Side-chain substitutions in a minibinder designed against a PRD domain-containing protein

Target sequence: MRRTVMDDQLALRIQLFREGGQVKPEVADFVAAELAALEAEGHLVTEATAAMLTSHLMMAVGRLLNGEPIEQFLTDDQVAAELADHPEAVVRARAVAARAERELGAALPESEINFLGMHLAVLARHSPPAATS

Starting sequence of the 84-residue minibinder: MGKFLKIFEEFYELWQKLLKEREESGDDSPLIVFDFEFRYDKDGGEELRLMAITKNGAKTFSAKNIEDFPELMEKMLKYVLENQ

Co-folded model of the target and the binder:
Amino acid sequence: MRRTVMDDQLALRIQLFREGGQVKPEVADFVAAELAALEAEGHLVTEATAAMLTSHLMMAVGRLLNGEPIEQFLTDDQVAAELADHPEAVVRARAVAARAERELGAALPESEINFLGMHLAVLARHSPPAATS
Amino acid sequence: MGKFLKIFEEFYELWQKLLKEREESGDDSPLIVFDFEFRYDKDGGEELRLMAITKNGAKTFSAKNIEDFPELMEKMLKYVLENQ
């Protein structure tokens, strides 16, 4: 049987957000599951590689569920143009957003999906999926 | 690499530096909640935000121009190191 074991430091980061009241337990559980999915795809998911992604996703979903979504931040054309070179990151970001809506009722706005896409593109550059050896 | 993705990469590198500096100071505890936000103020503004949450509190650092982001990172790093 194969078990996915989250990096101890990254798990502690999520626990501190939850116990410190920054996010609700269901948001923390959702984010932990999303990190496990990235690791199952072959990404290296640790405090060193994914701390920012982890915190951002928790805060973005938490803000939305608290009625304070970030609807736009930068000109979407500029961010979207950069993400055009990273279509796999966009696909993942949209998949995460679809699961957040389905599981938490958190319909992330396009700006948050794009921001998540930037984080996922960085992760892929430093921890590409399906790495050999 | 585009300028926004490069900023995310620089933030990743800043995070690695922070982890190393905490290790060298003997602090093994997780300190930091970073959030790296692009926000659009519905009153007509854009801003780039960094937020640090430490045991001594939270602070948001913001700028309207991407050219100011390296200075913003430096301010955030100083705050984090002083509030470990």
């Amino acid at each position: 049987m194969r078990r996915t074991v989250m990096d101890d430091q990254l798990a502690l980061r999520i626990q501190l957000f939850r116990e410190g009241g920054q996010v609700k337990p269901e948001v923390a559980d959702f984010v932990a599951a999303e990190l496990a999915a990235l690791e199952a795809e072959g990404h290296l998911v640790t405090e060193a590689t994914a701390a920012m992604l982890t915190s951002h996703l928790m805060m973005a979903v938490g803000r939305l569920l608290n009625g304070e979504p970030i609807e736009q931040f930068l000109t979407d054309d500029q961010v979207a143009a950069e993400l055009a070179d990273h279509p796999e990151a966009v696909v993942r970001a949209r998949a995460v957003a679809a699961r957040a809506e389905r599981e938490l009722g958190a319909a992330l706005p396009e700006s948050e999906i794009n921001f998540l896409g930037m984080h996922l593109a960085v992760l892929a550059r430093h921890s590409p999926p399906a790495a050999t050896s | 690499m585009g300028k926004f993705l490069k900023i995310f990469e620089e933030f990743y590198e800043l995070w690695q530096k922070l982890l190393k500096e905490r290790e060298e100071s003997g602090d093994d505890s997780p300190l930091i909640v970073f959030d790296f936000e692009f926000r659009y103020d519905k009153d007509g503004g854009e801003e780039l935000r960094l937020m640090a949450i430490t045991k001594n509190g939270a602070k948001t650092f913001s700028a309207k121009n991407i050219e100011d982001f390296p200075e913003l990172m430096e301010k955030m790093l100083k705050y984090v190191l002083e509030n470990q």

The binder's first helix lay across a largely helical site on the target that included Glu47 to Met52, Gln78 to His86 and Phe115 to His126. Its first strand ran past target Phe17, His56 and Met59 toward the loop spanning Ile70 to Leu74. All structures and changes in binding described here were computed rather than measured. Each round tested one substitution in the working design, the best sequence up to that point.

In round 1, Tyr40Leu left predicted binding where it was. Binder Tyr40, on the first strand, had rested against Gln72 and Phe73 of the target loop. Leucine met target Leu74 instead, while binder Glu46 lost its contact with that residue. One set of loop contacts was apparently traded for another of similar value, and the tyrosine was kept.

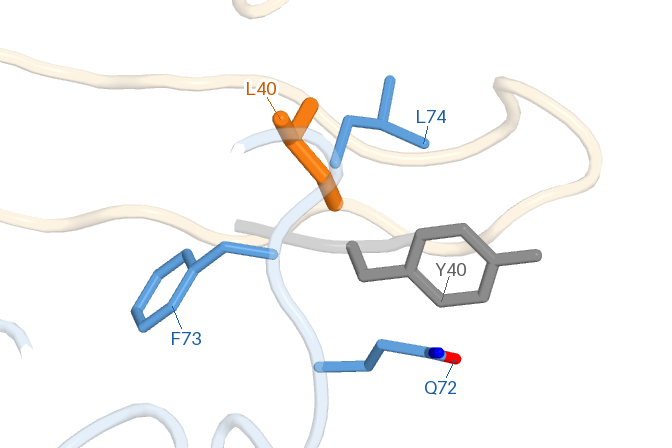
Tyr40Leu beside target Gln72, Phe73 and Leu74, with the old side chain in gray, the new one in orange and target residues in blue. Here and below, any dashes link polar atoms that lie close in one sampled model; the text follows the consensus of the predictions, so the two can differ.

In round 2, the Leu48Asn change seemed to do nothing to predicted binding. Binder Leu48, on the second strand, had no consistent contact with the target, and asparagine only grazed target Leu74. A backbone hydrogen bond appeared between binder Phe38 and that leucine without any evident benefit, and the substitution was not retained.

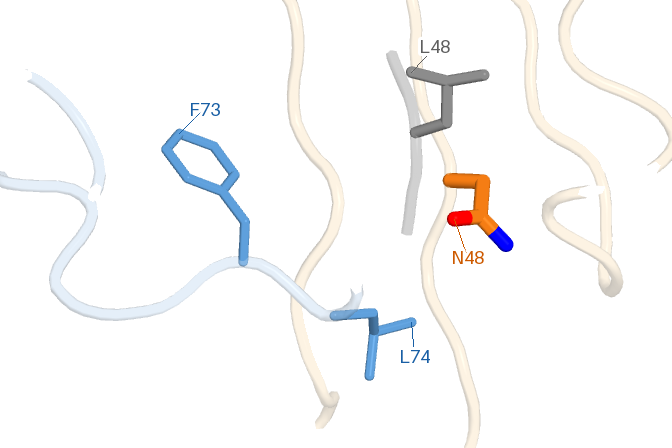
Leu48Asn with target Phe73 and Leu74.

In round 3, predicted binding held with Tyr40His. Like leucine, histidine exchanged target Gln72 and Phe73 for Leu74. Elsewhere, binder Met1, Phe8 and Asp35 lost contact with target Arg125, Val122 and Met59, respectively. The tolerance of both replacements suggested that the tyrosine ring contributed little that was unique, although it stayed in the working design.

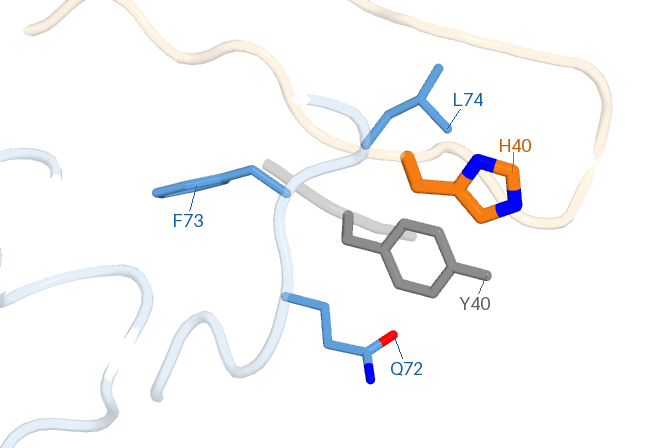
Tyr40His with target Gln72, Phe73 and Leu74.

Round 4 tested Tyr12Phe, which seemed to help binding in the prediction. In the middle of the binder's first helix, either ring lay against target Thr49, Val122 and His126. A few contacts elsewhere were lost, including the salt bridge from binder Asp35 to target Arg63, so the contacts did not explain the gain. Possibly the tyrosine hydroxyl had been partly shielded from water without a hydrogen-bonding partner to compensate. Phe12 was carried forward.

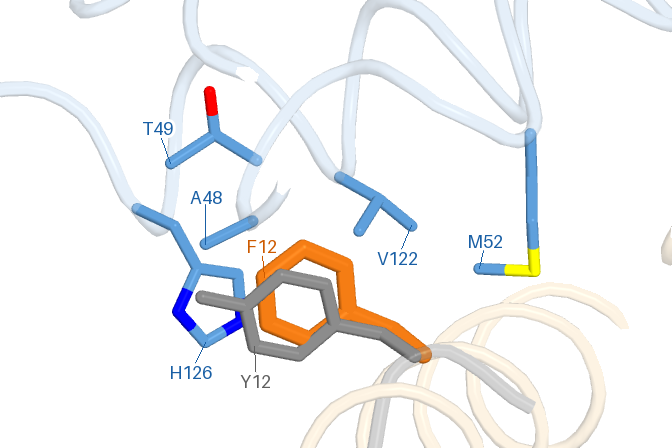
Tyr12Phe among target Ala48, Thr49, Met52, Val122 and His126.

In round 5, the Trp15Leu variant was predicted to bind less tightly than the working design. Binder Trp15, a helical turn beyond Phe12, had covered target Glu47, Ala48, Ala51 and Met52 and donated a hydrogen bond to the Glu47 backbone. Leucine, which is smaller and has no side-chain donor, only brushed this surface. Added contacts from the binder's strands evidently did not compensate, and tryptophan was kept.

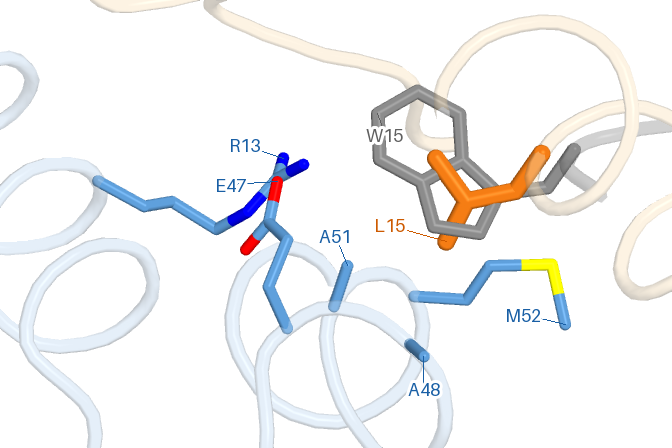
Trp15Leu with target Arg13, Glu47, Ala48, Ala51 and Met52.

Round 6 came down to a worse predicted binder with Leu19Gln. Binder Leu19, farther along the same helix, had sat against target Ala48, whereas glutamine made no lasting contact. Binder Phe36 also parted from target Phe115. An alanine methyl group offers little to a polar amide, which probably made leucine the better partner. The substitution was discarded.

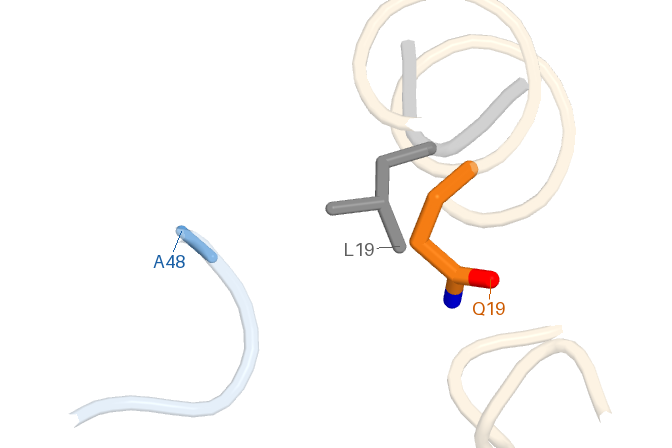
Leu19Gln with target Ala48.

In round 7, Gly2Tyr shifted predicted binding unfavorably. Gly2, in the loop leading into the binder's first helix, had been only marginally in contact with target Glu82, and tyrosine merely skimmed Gln78 and Glu82. Although the strands gained contacts, binder Lys3 lost its backbone hydrogen bond to Glu82 and binder Phe4 no longer rested against that residue. Replacing the flexible glycine may have disturbed how the start of the helix met this acidic side chain. Glycine was kept.

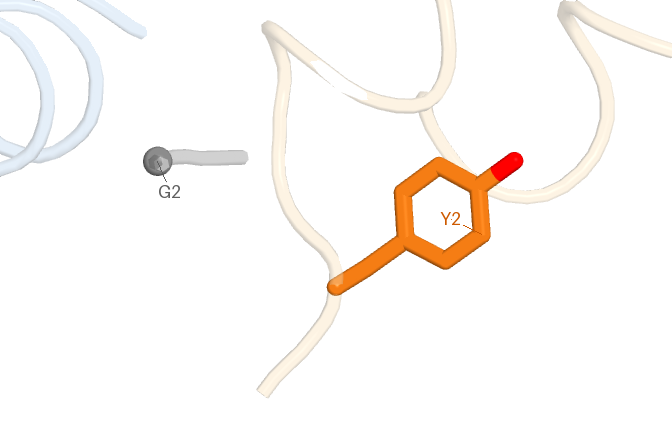
Gly2Tyr, with the old binder laid onto the new pose and no target residue near enough to be drawn.

In round 8, the Ile32Gln change seemed to hurt predicted binding. Binder Ile32, on the first strand, had made glancing contact with target Arg13 and Leu16. Glutamine kept only the slight contact with Arg13, while binder Gln16 gained one with target Ala48. These small differences did not readily account for the result, though a β-branched, nonpolar residue may have supported the strand better. Isoleucine remained.

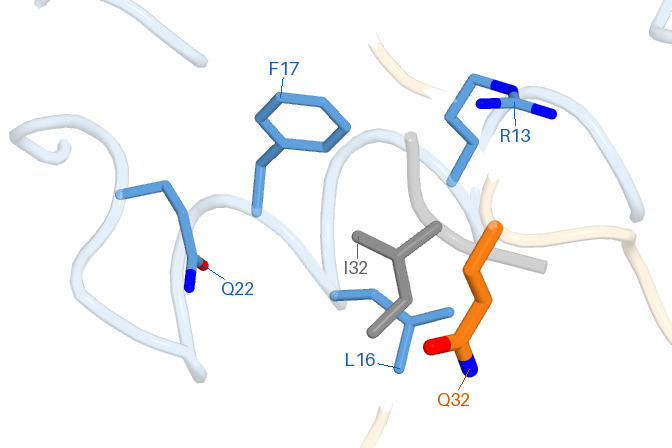
Ile32Gln with target Arg13, Leu16, Phe17 and Gln22.

In round 9, predicted binding worsened with Phe12Ser. The binder's phenyl ring had filled the space among target Thr49, Val122 and His126, but serine scarcely reached Ala48, Val122 and His126. Scattered contacts formed elsewhere, and binder Phe36 lost target Phe115. Read alongside round 4, this suggested that the position benefited from a large ring, preferably one without a hydroxyl. Phe12 stayed.

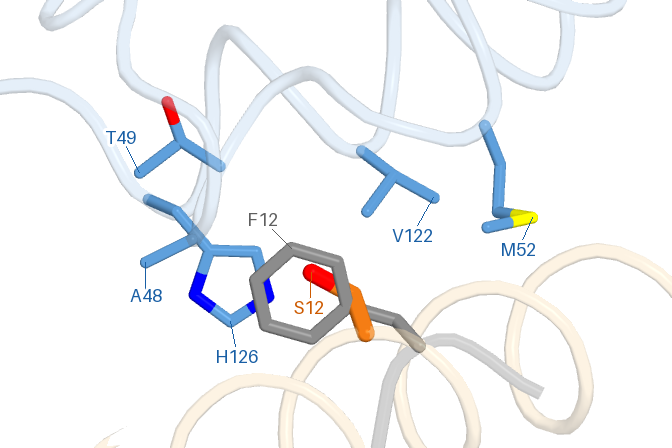
Phe12Ser among target Ala48, Thr49, Met52, Val122 and His126.

Round 10 tested Tyr40Arg, which appeared to help predicted binding. In this comparison, binder Tyr40 had shared a backbone hydrogen bond with target Gln72. Arginine instead lay against target Phe73, and binder Phe38 gained a backbone hydrogen bond to that residue. Since leucine and histidine had been neutral, removing tyrosine was unlikely to be the whole explanation. Arginine's long chain can rest on an aromatic ring, and its positive charge may have suited a loop containing target Glu71 and Asp76. Arg40 joined Phe12 in the working design.

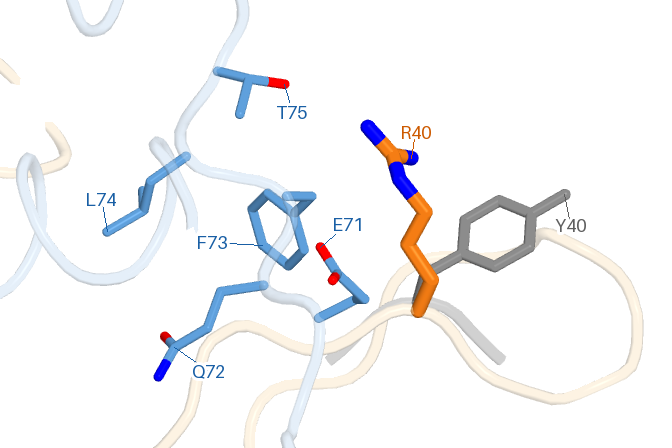
Tyr40Arg along the target loop from Glu71 to Thr75.

In round 11, the Trp15His variant was expected to bind less tightly than the working design. Histidine at this binder position still formed a hydrogen bond with target Glu47 and touched Glu47, Ala51 and Met52, but it did not reach Ala48. Farther away, binder Phe4 lost target Leu74 and binder Phe38 lost its backbone bond to target Phe73. Neither a nonpolar leucine nor a smaller hydrogen-bonding ring had matched tryptophan, which pointed to the breadth of the indole as important. Trp15 was retained.

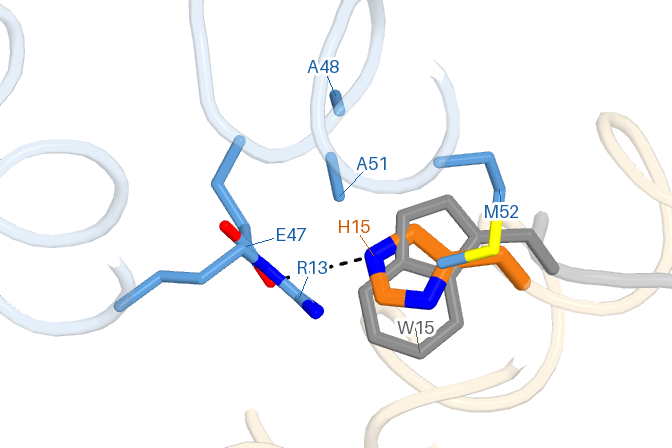
Trp15His with target Arg13, Glu47, Ala48, Ala51 and Met52.

The upshot of round 12 was that the Asp35His variant bound worse in the prediction. Binder Asp35, on the first strand, had been hydrogen-bonded to target His56 and had lain against both His56 and Met59. Histidine kept only the Met59 contact, while neighboring binder Phe36 gained target His119. Losing contact with His56 altogether may have contributed in this setting, and the aspartate was kept.

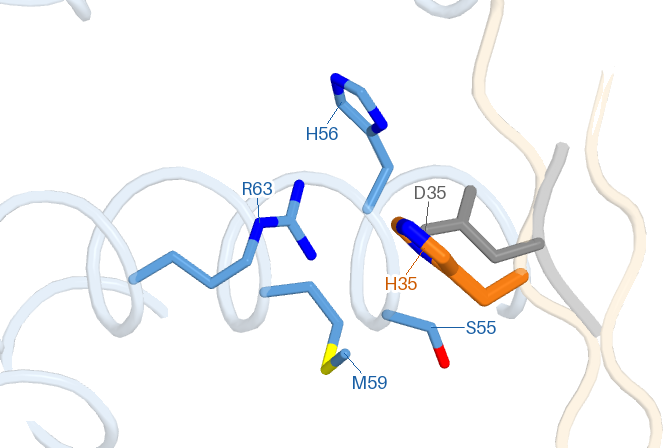
Asp35His with target Ser55, His56, Met59 and Arg63.

In round 13, Met51Leu did not shift predicted binding either way. Neither side chain at this position on the binder's second strand engaged the target consistently. A conservative nonpolar exchange outside the main contact surface would be expected to matter little, and methionine was left in place.

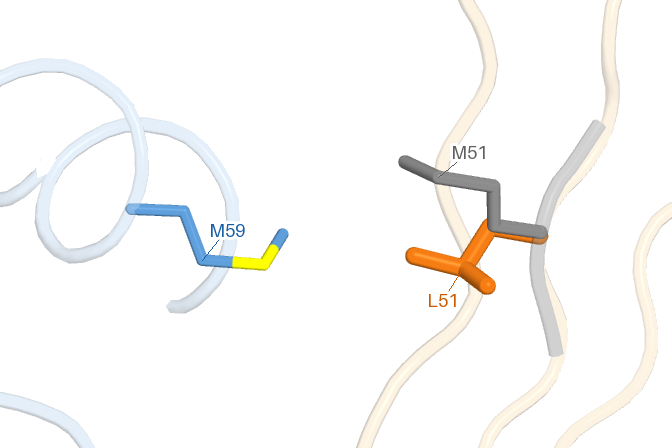
Met51Leu with target Met59.

In round 14, the Glu9Lys change seemed to hurt predicted binding severely. Binder Glu9, on the first helix, had formed a salt bridge with target Arg125 and had both hydrogen-bonded to and rested against target His126. With lysine, the complex could not be modelled with confidence, so no new contacts could be assigned. The likely cause was charge reversal, which would remove the salt bridge and set a positive group beside the arginine. Glutamate was kept.

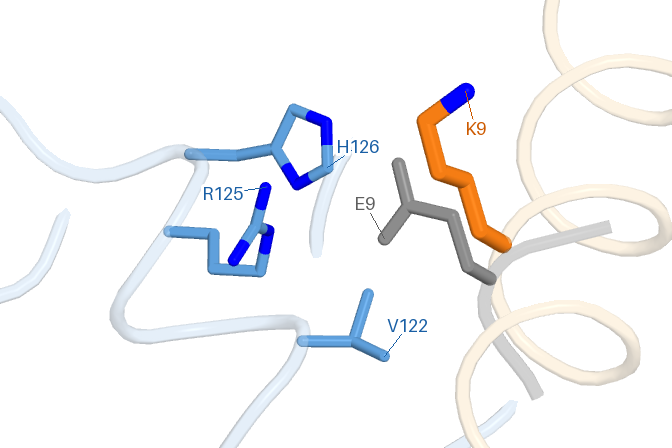
Glu9Lys with target Val122, Arg125 and His126.

In round 15, predicted binding worsened sharply with Phe8Ile. Binder Phe8, on the first helix, had been seated against target Phe115, Met118 and His119. Isoleucine kept Met118 and touched Val122 but reached neither aromatic residue. Contacts shifted at both ends of the helix, and hydrogen bonds from binder Gln16 to target Ala48 and from binder Phe38 to target Phe73 disappeared. Nonpolar character alone therefore seemed insufficient here, and the substitution was rejected.

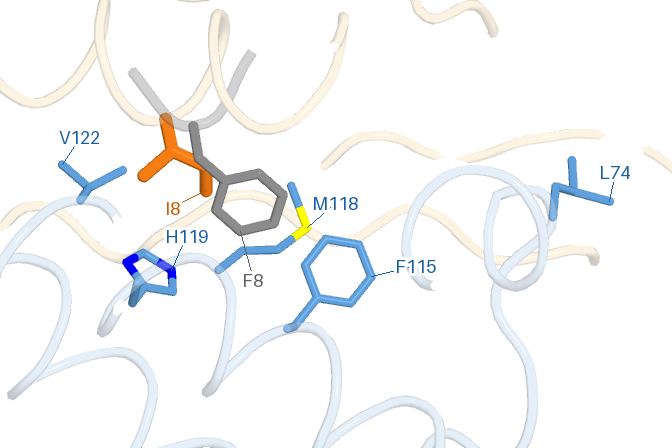
Phe8Ile among target Leu74, Phe115, Met118, His119 and Val122.

Round 16 tested Glu13Val, which seemed to hurt binding in the prediction. Binder Glu13 had only just reached target His126, and valine had no regular contact with the target, although binder Leu19 gained one with target Glu47. So slight a loss of contact explained little. Valine's lower helix propensity, or the removal of a negative charge near target Arg125 and His126, may have been responsible. Glu13 remained.

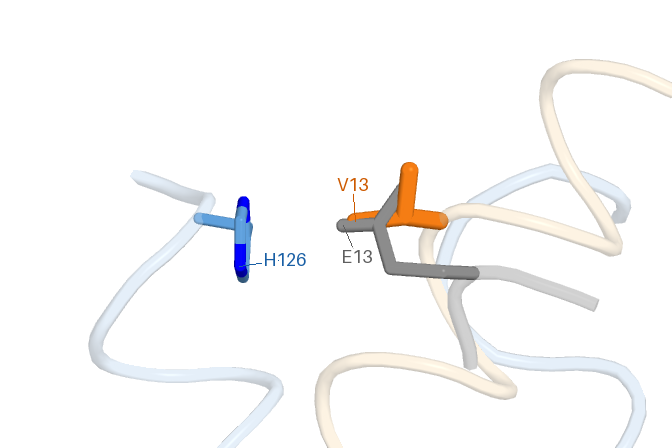
Glu13Val with target His126.

In round 17, the Phe4Tyr variant was predicted to bind more tightly than the working design. Near the start of the binder's first helix, Phe4 had contacted target Phe73, Leu74, Gln78, Val79 and Glu82, with a backbone hydrogen bond to Glu82. Tyrosine preserved all of this except the Phe73 contact and added no hydrogen bond, leaving the gain unexplained by the contacts. Its hydroxyl may have suited the partly polar surroundings. Tyr4 was carried forward with Phe12 and Arg40.

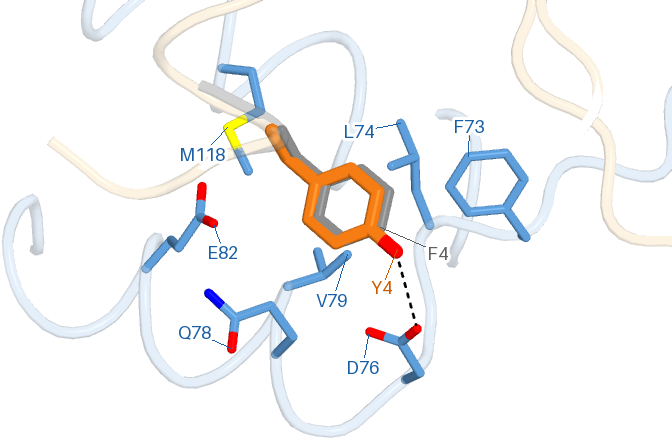
Phe4Tyr with target Phe73, Leu74, Asp76, Gln78, Val79, Glu82 and Met118.

Round 18 amounted to much weaker predicted binding with Phe8Val. Like isoleucine, valine touched target Met118 and Val122 while giving up Phe115 and His119. Binder Tyr4 gained a hydrogen bond to target Gln78 but lost Leu74, and binder Val33 and Asp35 both left target Met59. The similar results for two β-branched residues implied a need for the reach and flat face of the ring, although their poorer fit to a helix may also have counted. Phe8 was kept.

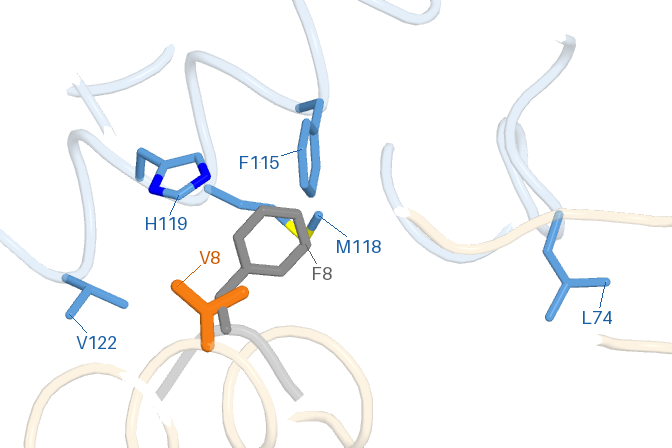
Phe8Val among target Leu74, Phe115, Met118, His119 and Val122.

In round 19, Asp35His, now placed in the design containing Tyr4, left predicted binding about where it was. The hydrogen bond to target His56 was again lost, but this time histidine stayed against both His56 and Met59. Binder Glu37 gained a salt bridge with target Arg63 and binder Arg40 a backbone hydrogen bond with target Glu71, while binder Val33 lost target Met59. The retained and added contacts may explain the milder outcome than in round 12, and they suggested that the His56 hydrogen bond was not indispensable. Aspartate was nevertheless kept.

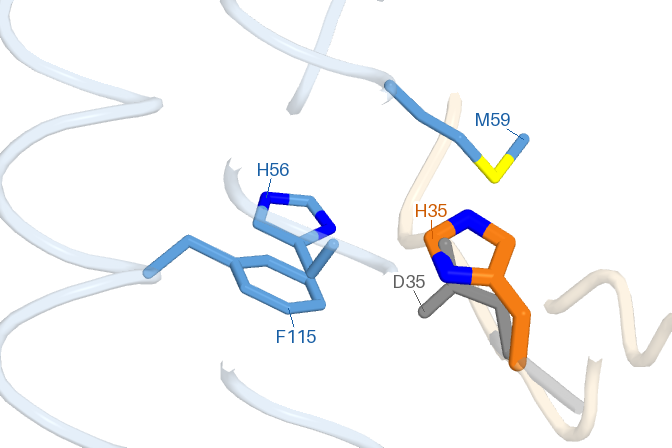
Asp35His with target His56, Met59 and Phe115.

The best design overall combined Phe4Tyr, Tyr12Phe and Tyr40Arg and had the following sequence: MGKYLKIFEEFFELWQKLLKEREESGDDSPLIVFDFEFRRDKDGGEELRLMAITKNGAKTFSAKNIEDFPELMEKMLKYVLENQ

It was predicted to bind far better than the starting design, and its interface was modelled with confidence. In that model, binder Arg40 lay against target Phe73 and formed a salt bridge with target Asp76, consistent with a role for its charge.

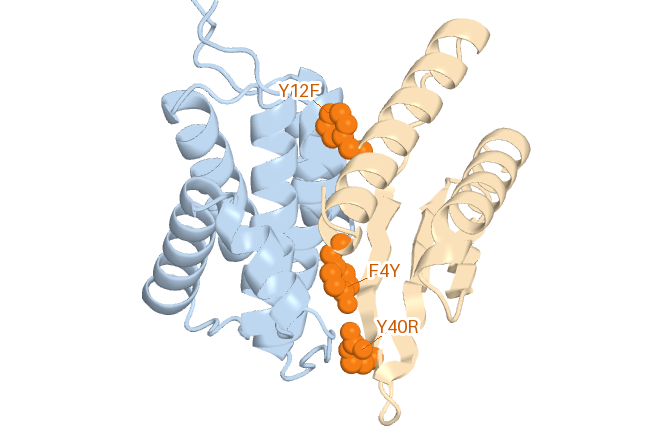
The whole final complex, with the target in pale blue, the binder in pale orange and the side chains that differ from the start as orange spheres.

Taken together, the predictions favored a binder helix presenting a row of aromatic side chains to this target. Phenylalanine at position 8, against target Phe115, Met118 and His119, was especially important, as was glutamate at position 9, facing target Arg125 and His126. Tryptophan was preferred at position 15, over target Glu47 to Met52. The value of a hydroxyl depended on the site, with phenylalanine favored at position 12, among target Thr49, Val122 and His126, and tyrosine at position 4, beside target Gln78, Val79 and Glu82. On the binder's first strand, the predictions favored arginine at position 40, near target Phe73 and Asp76, and aspartate at position 35 was at least as good as histidine opposite target His56. Binder positions 48 and 51 tolerated the changes tried. The predictions argued against a positive charge at position 9, smaller side chains at positions 8, 12 and 15, glutamine in place of the nonpolar Leu19 or Ile32, a bulky ring in place of Gly2, and valine in place of Glu13.